# Mutating a minibinder against a Methylobacterium DUF3168 protein

The target is a DUF3168 domain-containing protein from Methylobacterium, and the sequence used may be just one domain of it.

Target sequence: MTALSPIIPFRDALRAHLRASEAFKALAGNRIFDEVPTQKPGGQTIVTPYAYIGPMRHTRLEIGCGRAWTVQARLFAVSTANGRAEAWSVVDAMTEALDGLEAFDPALAAPFTMQKMIEVTQAGDVIDPLQAKSVFLDLTTIIARPGPGSED

The site combines helical stretches of the target, around Glu22 to Ala28 and Ala85 to Glu96, with loops that include Arg31, Thr45 to Pro49, Thr80 and Ala81. The binder has 65 residues and begins without a reliable pose on the target.

Starting design: SYREQMMEVAEERVTNLEEWANKAKTKKEKRKVRRVADILYGLWKERGLLTEDLRKRFDDVFKAL

Predicted starting complex, target first:
């Protein structure tokens, strides 16, 4: 059964792409998660820096007849270092890997295709004096479920 | 422990950096490696995590670029 929404295919591709990014790996290793990692009592300490995929959404694109969506995501970089330089460095690495990206490698799961390069639309500090230093990164793209002869 | 985990992260990051530096063939890619290496070196120095071994490994990376 093929996914009906582009969200999970996009999330999976984002994670794989960042894990393959040399700059991201140098800063954060493979630590890109689907939610804020939580420490269980007696478990290992959560290692920083890490990134996680925050809220994602899609909005049907009004283009006549077709199956396309604007897809938006907010990613976060989290650090426990003094100051915010480490978190911003991770965001810079994610931006370098994603801004202007026309296709993932590995590709989006079929039948979904990216119809527009990823655009990083904003980034900024998450200001909360009671929490670890976080910086967010917003991105957008267009994903379609096309093509001729691939109808279910 | 936290310190043991941080030293594992240090090893992981420097290893990944060394591997990337070995792959960098073009002047453009070498500049990217240097930028990230500078960031990591500064962060580890600030945190007091630069052991003699790590400092030497960073120095070798910088020399290769």
């Amino acid at each position: 059964m093929t996914a009906l929404s582009p969200i999970i295919p996009f999330r999976d591709a984002l994670r794989a792409h960042l894990r393959a990014s040399e700059a991201f790996k140098a800063l954060a290793g493979n630590r890109i998660f689907d939610e804020v990692p939580t420490q269980k009592p007696g478990g290992q300490t959560i290692v920083t820096p890490y990134a996680y995929i925050g809220p994602m959404r899609h909005t049907r694109l009004e283009i006549g007849c077709g199956r396309a969506w604007t897809v938006q995501a907010r990613l976060f970089a989290v650090s426990t270092a003094n100051g915010r330089a480490e978190a911003w460095s991770v965001v810079d690495a994610m931006t370098e890997a994603l801004d202007g990206l026309e296709a993932f490698d590995p590709a989006l799961a079929a039948p979904f295709t990216m119809q527009k390069m990823i655009e990083v639309t904003q980034a900024g500090d998450v200001i909360d004096p009671l929490q670890a230093k976080s910086v967010f990164l917003d991105l957008t793209t267009i994903i379609a479920r096309p093509g001729p002869g691939s109808e279910d | 422990s936290y310190r043991e985990q941080m030293m594992e992260v240090a090893e992981e990051r420097v290893t990944n950096l060394e591997e990337w530096a070995n792959k960098a063939k073009t002047k453009k890619e070498k500049r990217k490696v240097r930028r990230v290496a500078d960031i990591l070196y500064g962060l580890w120095k600030e945190r007091g995590l630069l052991t003699e071994d790590l400092r030497k490994r960073f120095d070798d990376v910088f020399k290769a670029l």

Every structure and outcome here comes from computation, not from an experiment. Each design is made from, and compared with, the best design so far.

## Design 1: phenylalanine in place of Trp20

Q: How does the binder fare with phenylalanine in place of Trp20, in its first helix?

A: It is predicted to bind more weakly, so the starting design stays. Neither version settles convincingly on the target, which leaves no contacts to explain the difference.

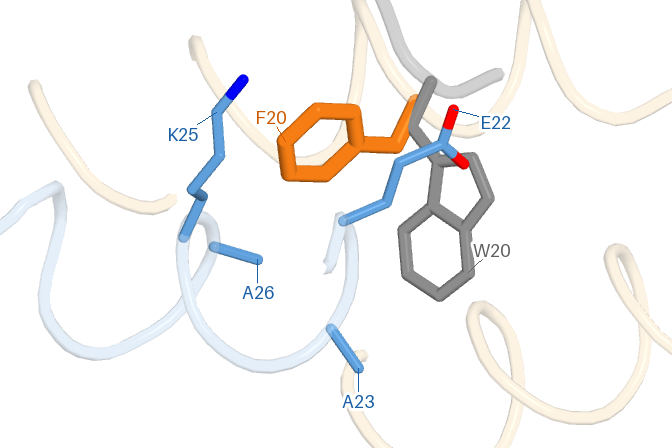
Phenylalanine (orange) in place of binder Trp20 (gray), with target Glu22, Ala23, Lys25 and Ala26 in blue. In every panel, a dashed line is a polar contact in that particular model; the discussion ignores those that don't recur across predictions.

## Design 2: glutamine in place of Arg47

Q: What does glutamine in place of Arg47, in the binder's second helix, do?

A: The calculation favors it, and it is carried forward. The binder now has a credible pose, with Gln47 just grazing target Ala81. So light a contact explains little, though the shorter, uncharged side chain may be easier to accommodate.

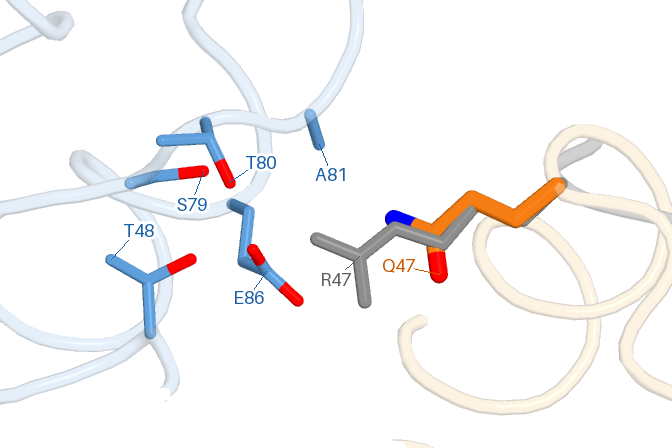
Glutamine in place of binder Arg47, with target Thr80, Ala81 and Glu86.

## Design 3: aspartate in place of Arg13

Q: What happens with aspartate in place of Arg13, in the first helix?

A: Predicted binding is far weaker, and Arg13 stays. The arginine lies against target Ala26, Leu27 and Pro49, hydrogen-bonds to the Leu27 backbone and forms a salt bridge with target Glu86. With aspartate, no dependable pose remains, probably because it is too short for those contacts and repels the glutamate.

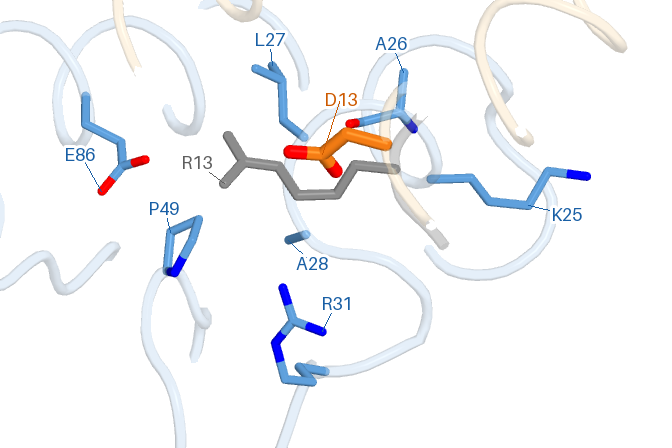
Aspartate in place of binder Arg13, laid onto the earlier pose, with target Ala26, Leu27, Pro49 and Glu86.

## Design 4: lysine in place of Asn22

Q: Does lysine in place of the binder's Asn22, in the first helix, matter?

A: The prediction is about level, and the mutation is not kept. Neither side chain makes lasting contact with the target. Elsewhere, changes seem to offset each other: binder Glu46 gains a hydrogen bond to target Asn82, while binder Arg13 loses packing on target Ala26 and Leu27 and nears the like-charged target Arg31.

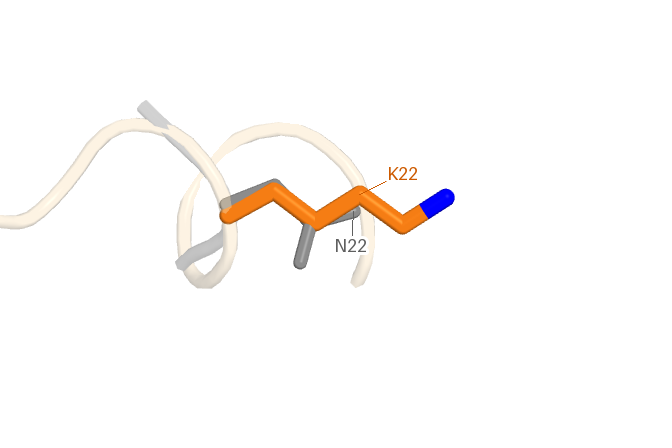
Lysine in place of binder Asn22, with no target residue close enough to draw.

## Design 5: arginine in place of Met6

Q: What is the effect of arginine in place of Met6, in the first helix?

A: This is a better predicted binder and becomes the best design so far. Methionine has no steady partner, whereas arginine hydrogen-bonds to the backbone and side chain of target Thr48 and forms a salt bridge with target Glu86. Its long, positive side chain appears well suited to bridging them. Binder Tyr2 also trades packing on target Thr45 for packing and a backbone hydrogen bond at target Thr80, though some packing on target Val47 and Ser89 is lost.

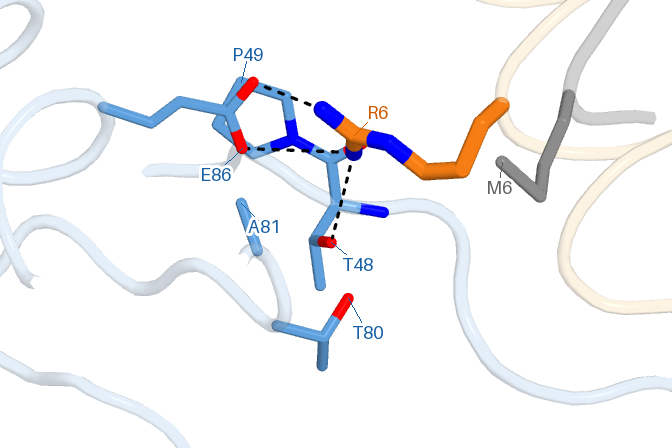
Arginine in place of binder Met6, with target Thr48, Thr80 and Glu86.

## Design 6: proline in place of Lys23, glutamate in place of Gln47

Q: How does the binder do with proline in place of Lys23 and glutamate in place of Gln47, one in each helix?

A: The calculation strongly disfavors the pair, and both are dropped. Lys23, although close to the like-charged target Lys25, forms a salt bridge with target Glu22. Proline loses that bridge and may distort the helix. Gln47 only brushes target Ala81 and Glu86, while glutamate sets a negative charge beside Glu86. Either mutation could be responsible, and a new salt bridge from binder Lys32 to target Glu96 does not compensate.

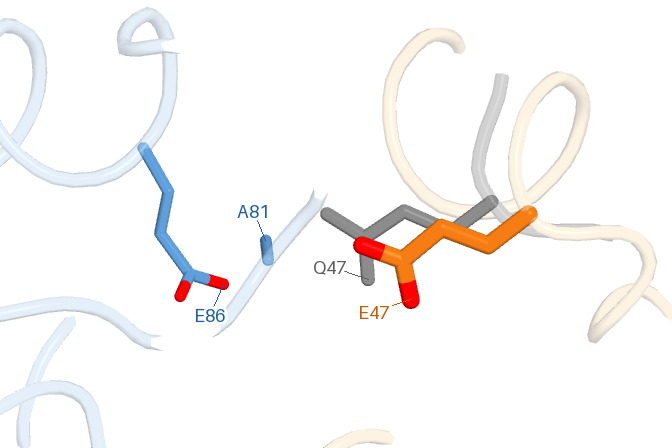
Glutamate in place of binder Gln47, with target Ala81 and Glu86.

## Design 7: methionine in place of Gln5

Q: What follows from methionine in place of Gln5, in the first helix?

A: The binder is predicted to bind more tightly, so Met5 is kept. Glutamine packs on target Val47 and hydrogen-bonds to the backbone of target Thr45, while methionine retains only the packing. Binder Arg13 also loses packing on target Ala26 and Leu27. These losses do not explain a gain, but a nonpolar side chain plausibly suits the valine better.

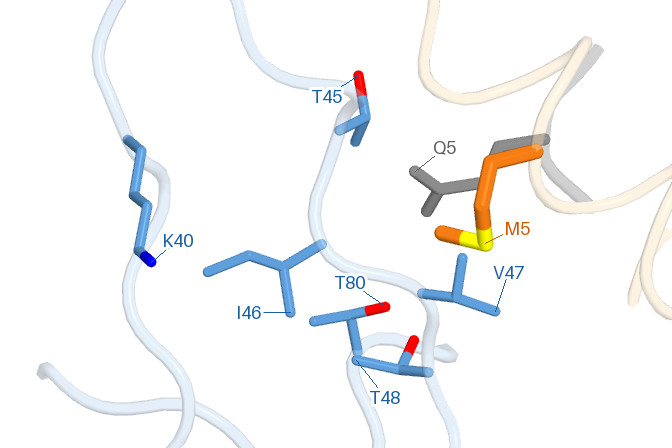
Methionine in place of binder Gln5, with target Thr45, Ile46 and Val47.

## Design 8: phenylalanine in place of Trp20

Q: How does phenylalanine in place of Trp20 fare in the present binder?

A: It gives a much poorer predicted binder and is set aside. Tryptophan rests on target Glu22 and Ala23, and with phenylalanine the whole pose becomes uncertain. The smaller ring may offer too little support in this particular sequence.

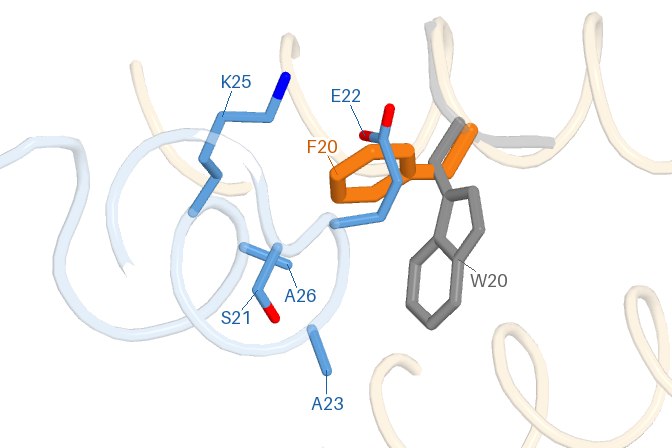
Phenylalanine in place of binder Trp20, laid onto the earlier pose, with target Glu22 and Ala23.

## Design 9: lysine in place of Arg31

Q: What about lysine in place of the binder's Arg31, in the second helix?

A: Predicted binding is essentially unchanged, and arginine stays. The swap preserves the positive charge, and neither residue consistently touches the target.

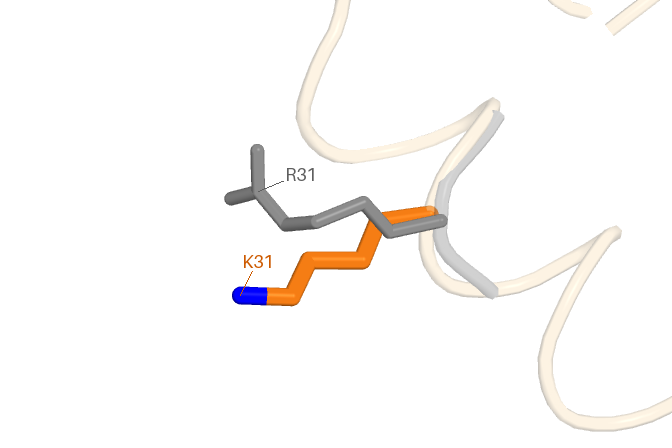
Lysine in place of binder Arg31, with no target residue close enough to draw.

## Design 10: tyrosine in place of Ser1

Q: What does tyrosine in place of Ser1, at the binder's N-terminus, do?

A: It is heavily disfavored by the calculation and is discarded. Serine only skims target Thr45, yet with tyrosine the binder has no trustworthy pose. That faint contact cannot account for so large an effect.

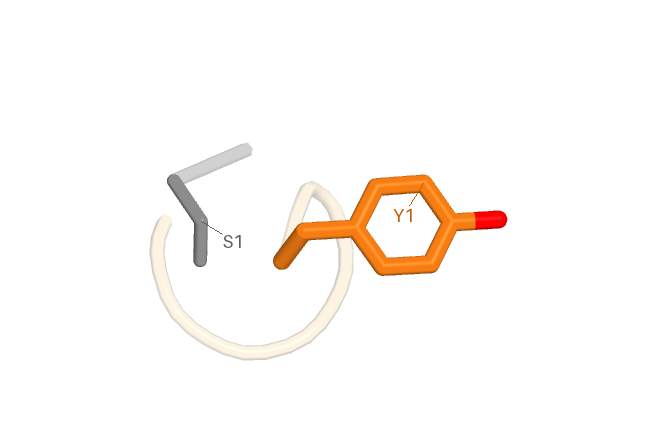
Tyrosine in place of binder Ser1, with no target residue close enough to draw.

## Design 11: leucine in place of Tyr2, isoleucine in place of Glu46

Q: What happens with leucine in place of Tyr2, in the first helix, and isoleucine in place of Glu46, in the second?

A: The binder is predicted to bind far more weakly, and neither mutation is kept. Tyr2 packs on target Thr80 and hydrogen-bonds to its backbone and side chain, while Glu46 hardly reaches target Ala85. The variant has no reliable pose. Losing tyrosine's ring and hydroxyl is the likelier cause, but the mutations are not tested separately.

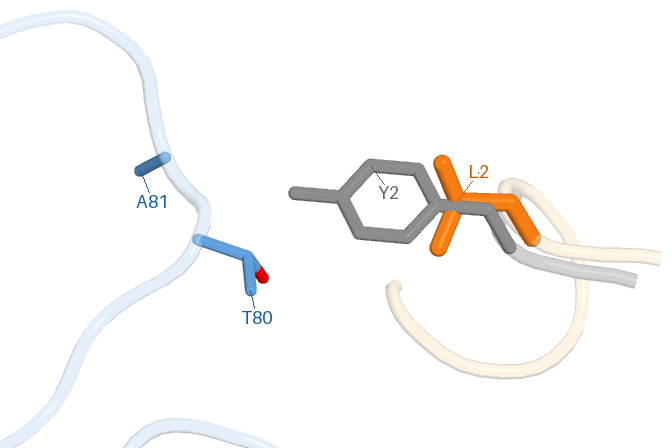
Leucine in place of binder Tyr2, laid onto the earlier pose, with target Thr80 and Ala81.

## Design 12: phenylalanine in place of Trp20 and of Leu43

Q: How does the binder respond to phenylalanine in place of both Trp20 and, in the second helix, Leu43?

A: Predicted binding falls sharply, so both original residues remain. Trp20 packs on target Glu22 and Ala23, and Leu43 on target Ala85 and Glu86, but the variant cannot be placed with confidence. A ring may crowd position 43. However, Phe20 alone does similar damage in design 8, so Phe43 cannot be judged.

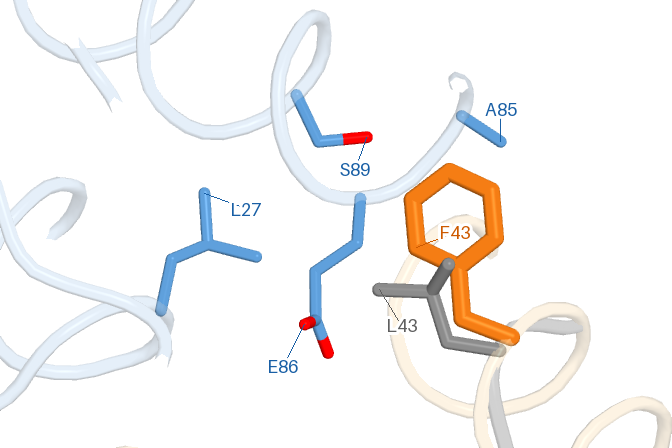
Phenylalanine in place of binder Leu43, laid onto the earlier pose, with target Leu27, Ala85, Glu86 and Ser89.

## Design 13: leucine in place of Lys30

Q: What comes of leucine in place of Lys30, in the second helix?

A: The calculation favors it, making this the best design so far. Neither residue has a steady partner on the target, so contacts offer no explanation. Leucine might stabilize the binder's own helix.

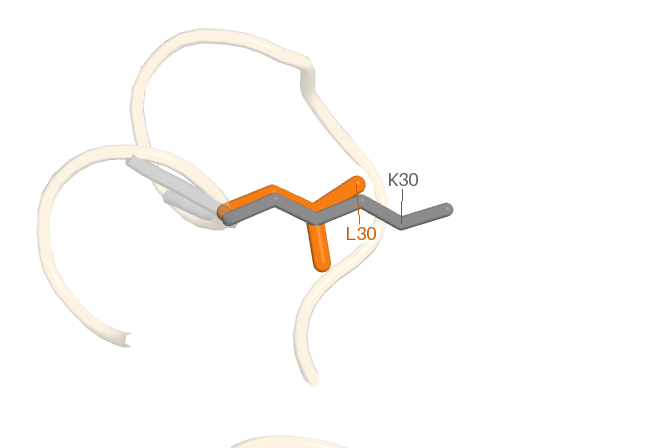
Leucine in place of binder Lys30, with no target residue close enough to draw.

## Design 14: threonine in place of Glu12, proline in place of Lys23

Q: What is the result of threonine in place of Glu12 and proline in place of Lys23, both in the first helix?

A: This is a far poorer predicted binder, and it is not carried forward. Glu12 forms a salt bridge with target Arg31, as Lys23 does with target Glu22. The replacements are uncharged, and the pose becomes unreliable. Proline is shared with design 6, which makes it a suspect, but it is never tested alone.

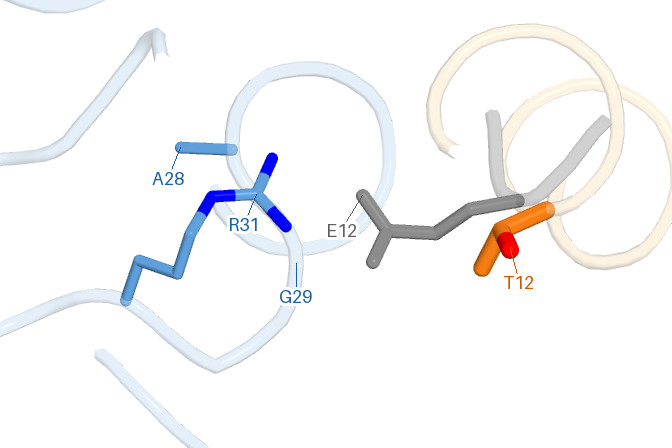
Threonine in place of binder Glu12, laid onto the earlier pose, with target Ala28, Gly29 and Arg31.

## Design 15: phenylalanine in place of Trp20, isoleucine in place of Trp44

Q: What happens with phenylalanine in place of Trp20 and, in the second helix, isoleucine in place of Trp44?

A: Tighter binding is predicted, and both mutations are kept. Phenylalanine packs on target Glu22 and Ala23 as tryptophan does, and position 44 has no lasting target contact either way. Binder Asn16 gains packing on target Ala26, and binder Lys23 on target Glu22. Since Phe20 is disfavored in the earlier designs, its effect seems to depend on the surrounding sequence, perhaps Ile44 or Leu30. Neither new mutation can take the credit alone.

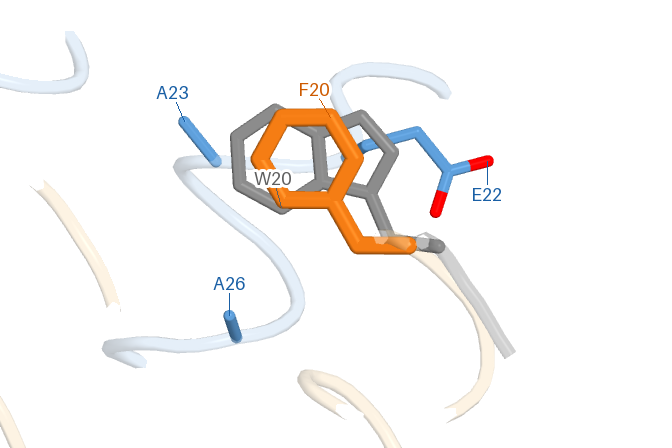
Phenylalanine in place of binder Trp20, with target Glu22, Ala23 and Ala26.

## Design 16: leucine in place of Gln47

Q: How does leucine in place of Gln47, in the second helix, fare?

A: The binder is expected to bind much more weakly, so glutamine stays. Gln47 now hydrogen-bonds to target Glu86, which leucine cannot do, and the variant has no convincing pose. Together with the arginine and glutamate variants, this suggests a preference for a polar, uncharged side chain.

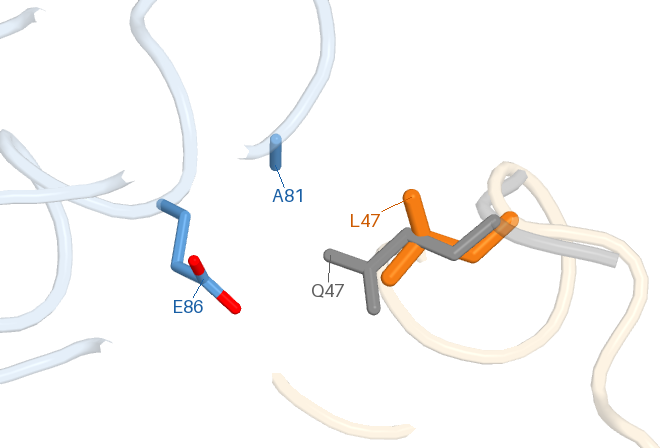
Leucine in place of binder Gln47, with target Ala81 and Glu86.

## The resulting binder

Design 15 is the best overall. It carries Met5, Arg6, Phe20, Leu30, Ile44 and Gln47, has a confidently modelled interface, and is a far better predicted binder than the starting design.

Final sequence: SYREMRMEVAEERVTNLEEFANKAKTKKELRKVRRVADILYGLIKEQGLLTEDLRKRFDDVFKAL

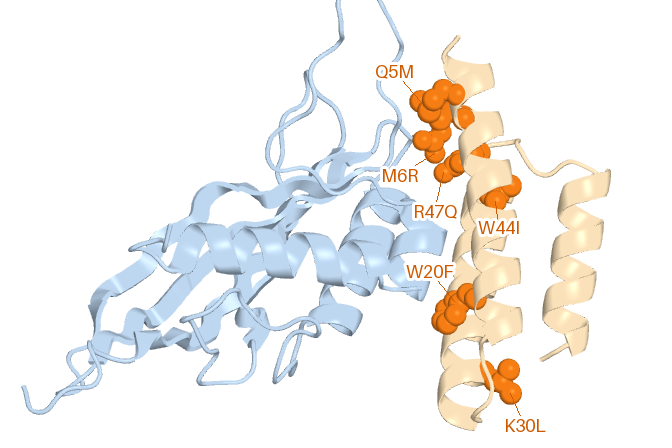
The whole final complex, with the target in pale blue, the binder in pale orange and side chains that differ from the start as orange spheres.

## What this target wants from a binder

The predictions favor surrounding target Glu86 with arginines at binder positions 6 and 13 and glutamine at 47. The arginines also hydrogen-bond to target Thr48 and the Leu27 backbone, respectively. Near the binder's N-terminus, the favored design sets Tyr2 against target Thr80 and a nonpolar Met5 against target Thr45 and Val47.

Along the target's helices, the modelled packing comes from binder Asn16, an aromatic ring at 20, and the aliphatic Val36, Leu40 and Leu43. Binder Glu12, Lys23 and Lys32 meet opposite charges on target Arg31, Glu22 and Glu96, though none is tested alone.

The predictions argue against aspartate at binder position 13, arginine or leucine at 47, and tyrosine at 1. Glutamate at 47, proline at 23 and leucine at 2 are suspect, but appear only in paired mutations. Phenylalanine at 20 is favored only alongside Leu30 and Ile44, so it needs judging within the whole sequence, including positions that do not touch the target.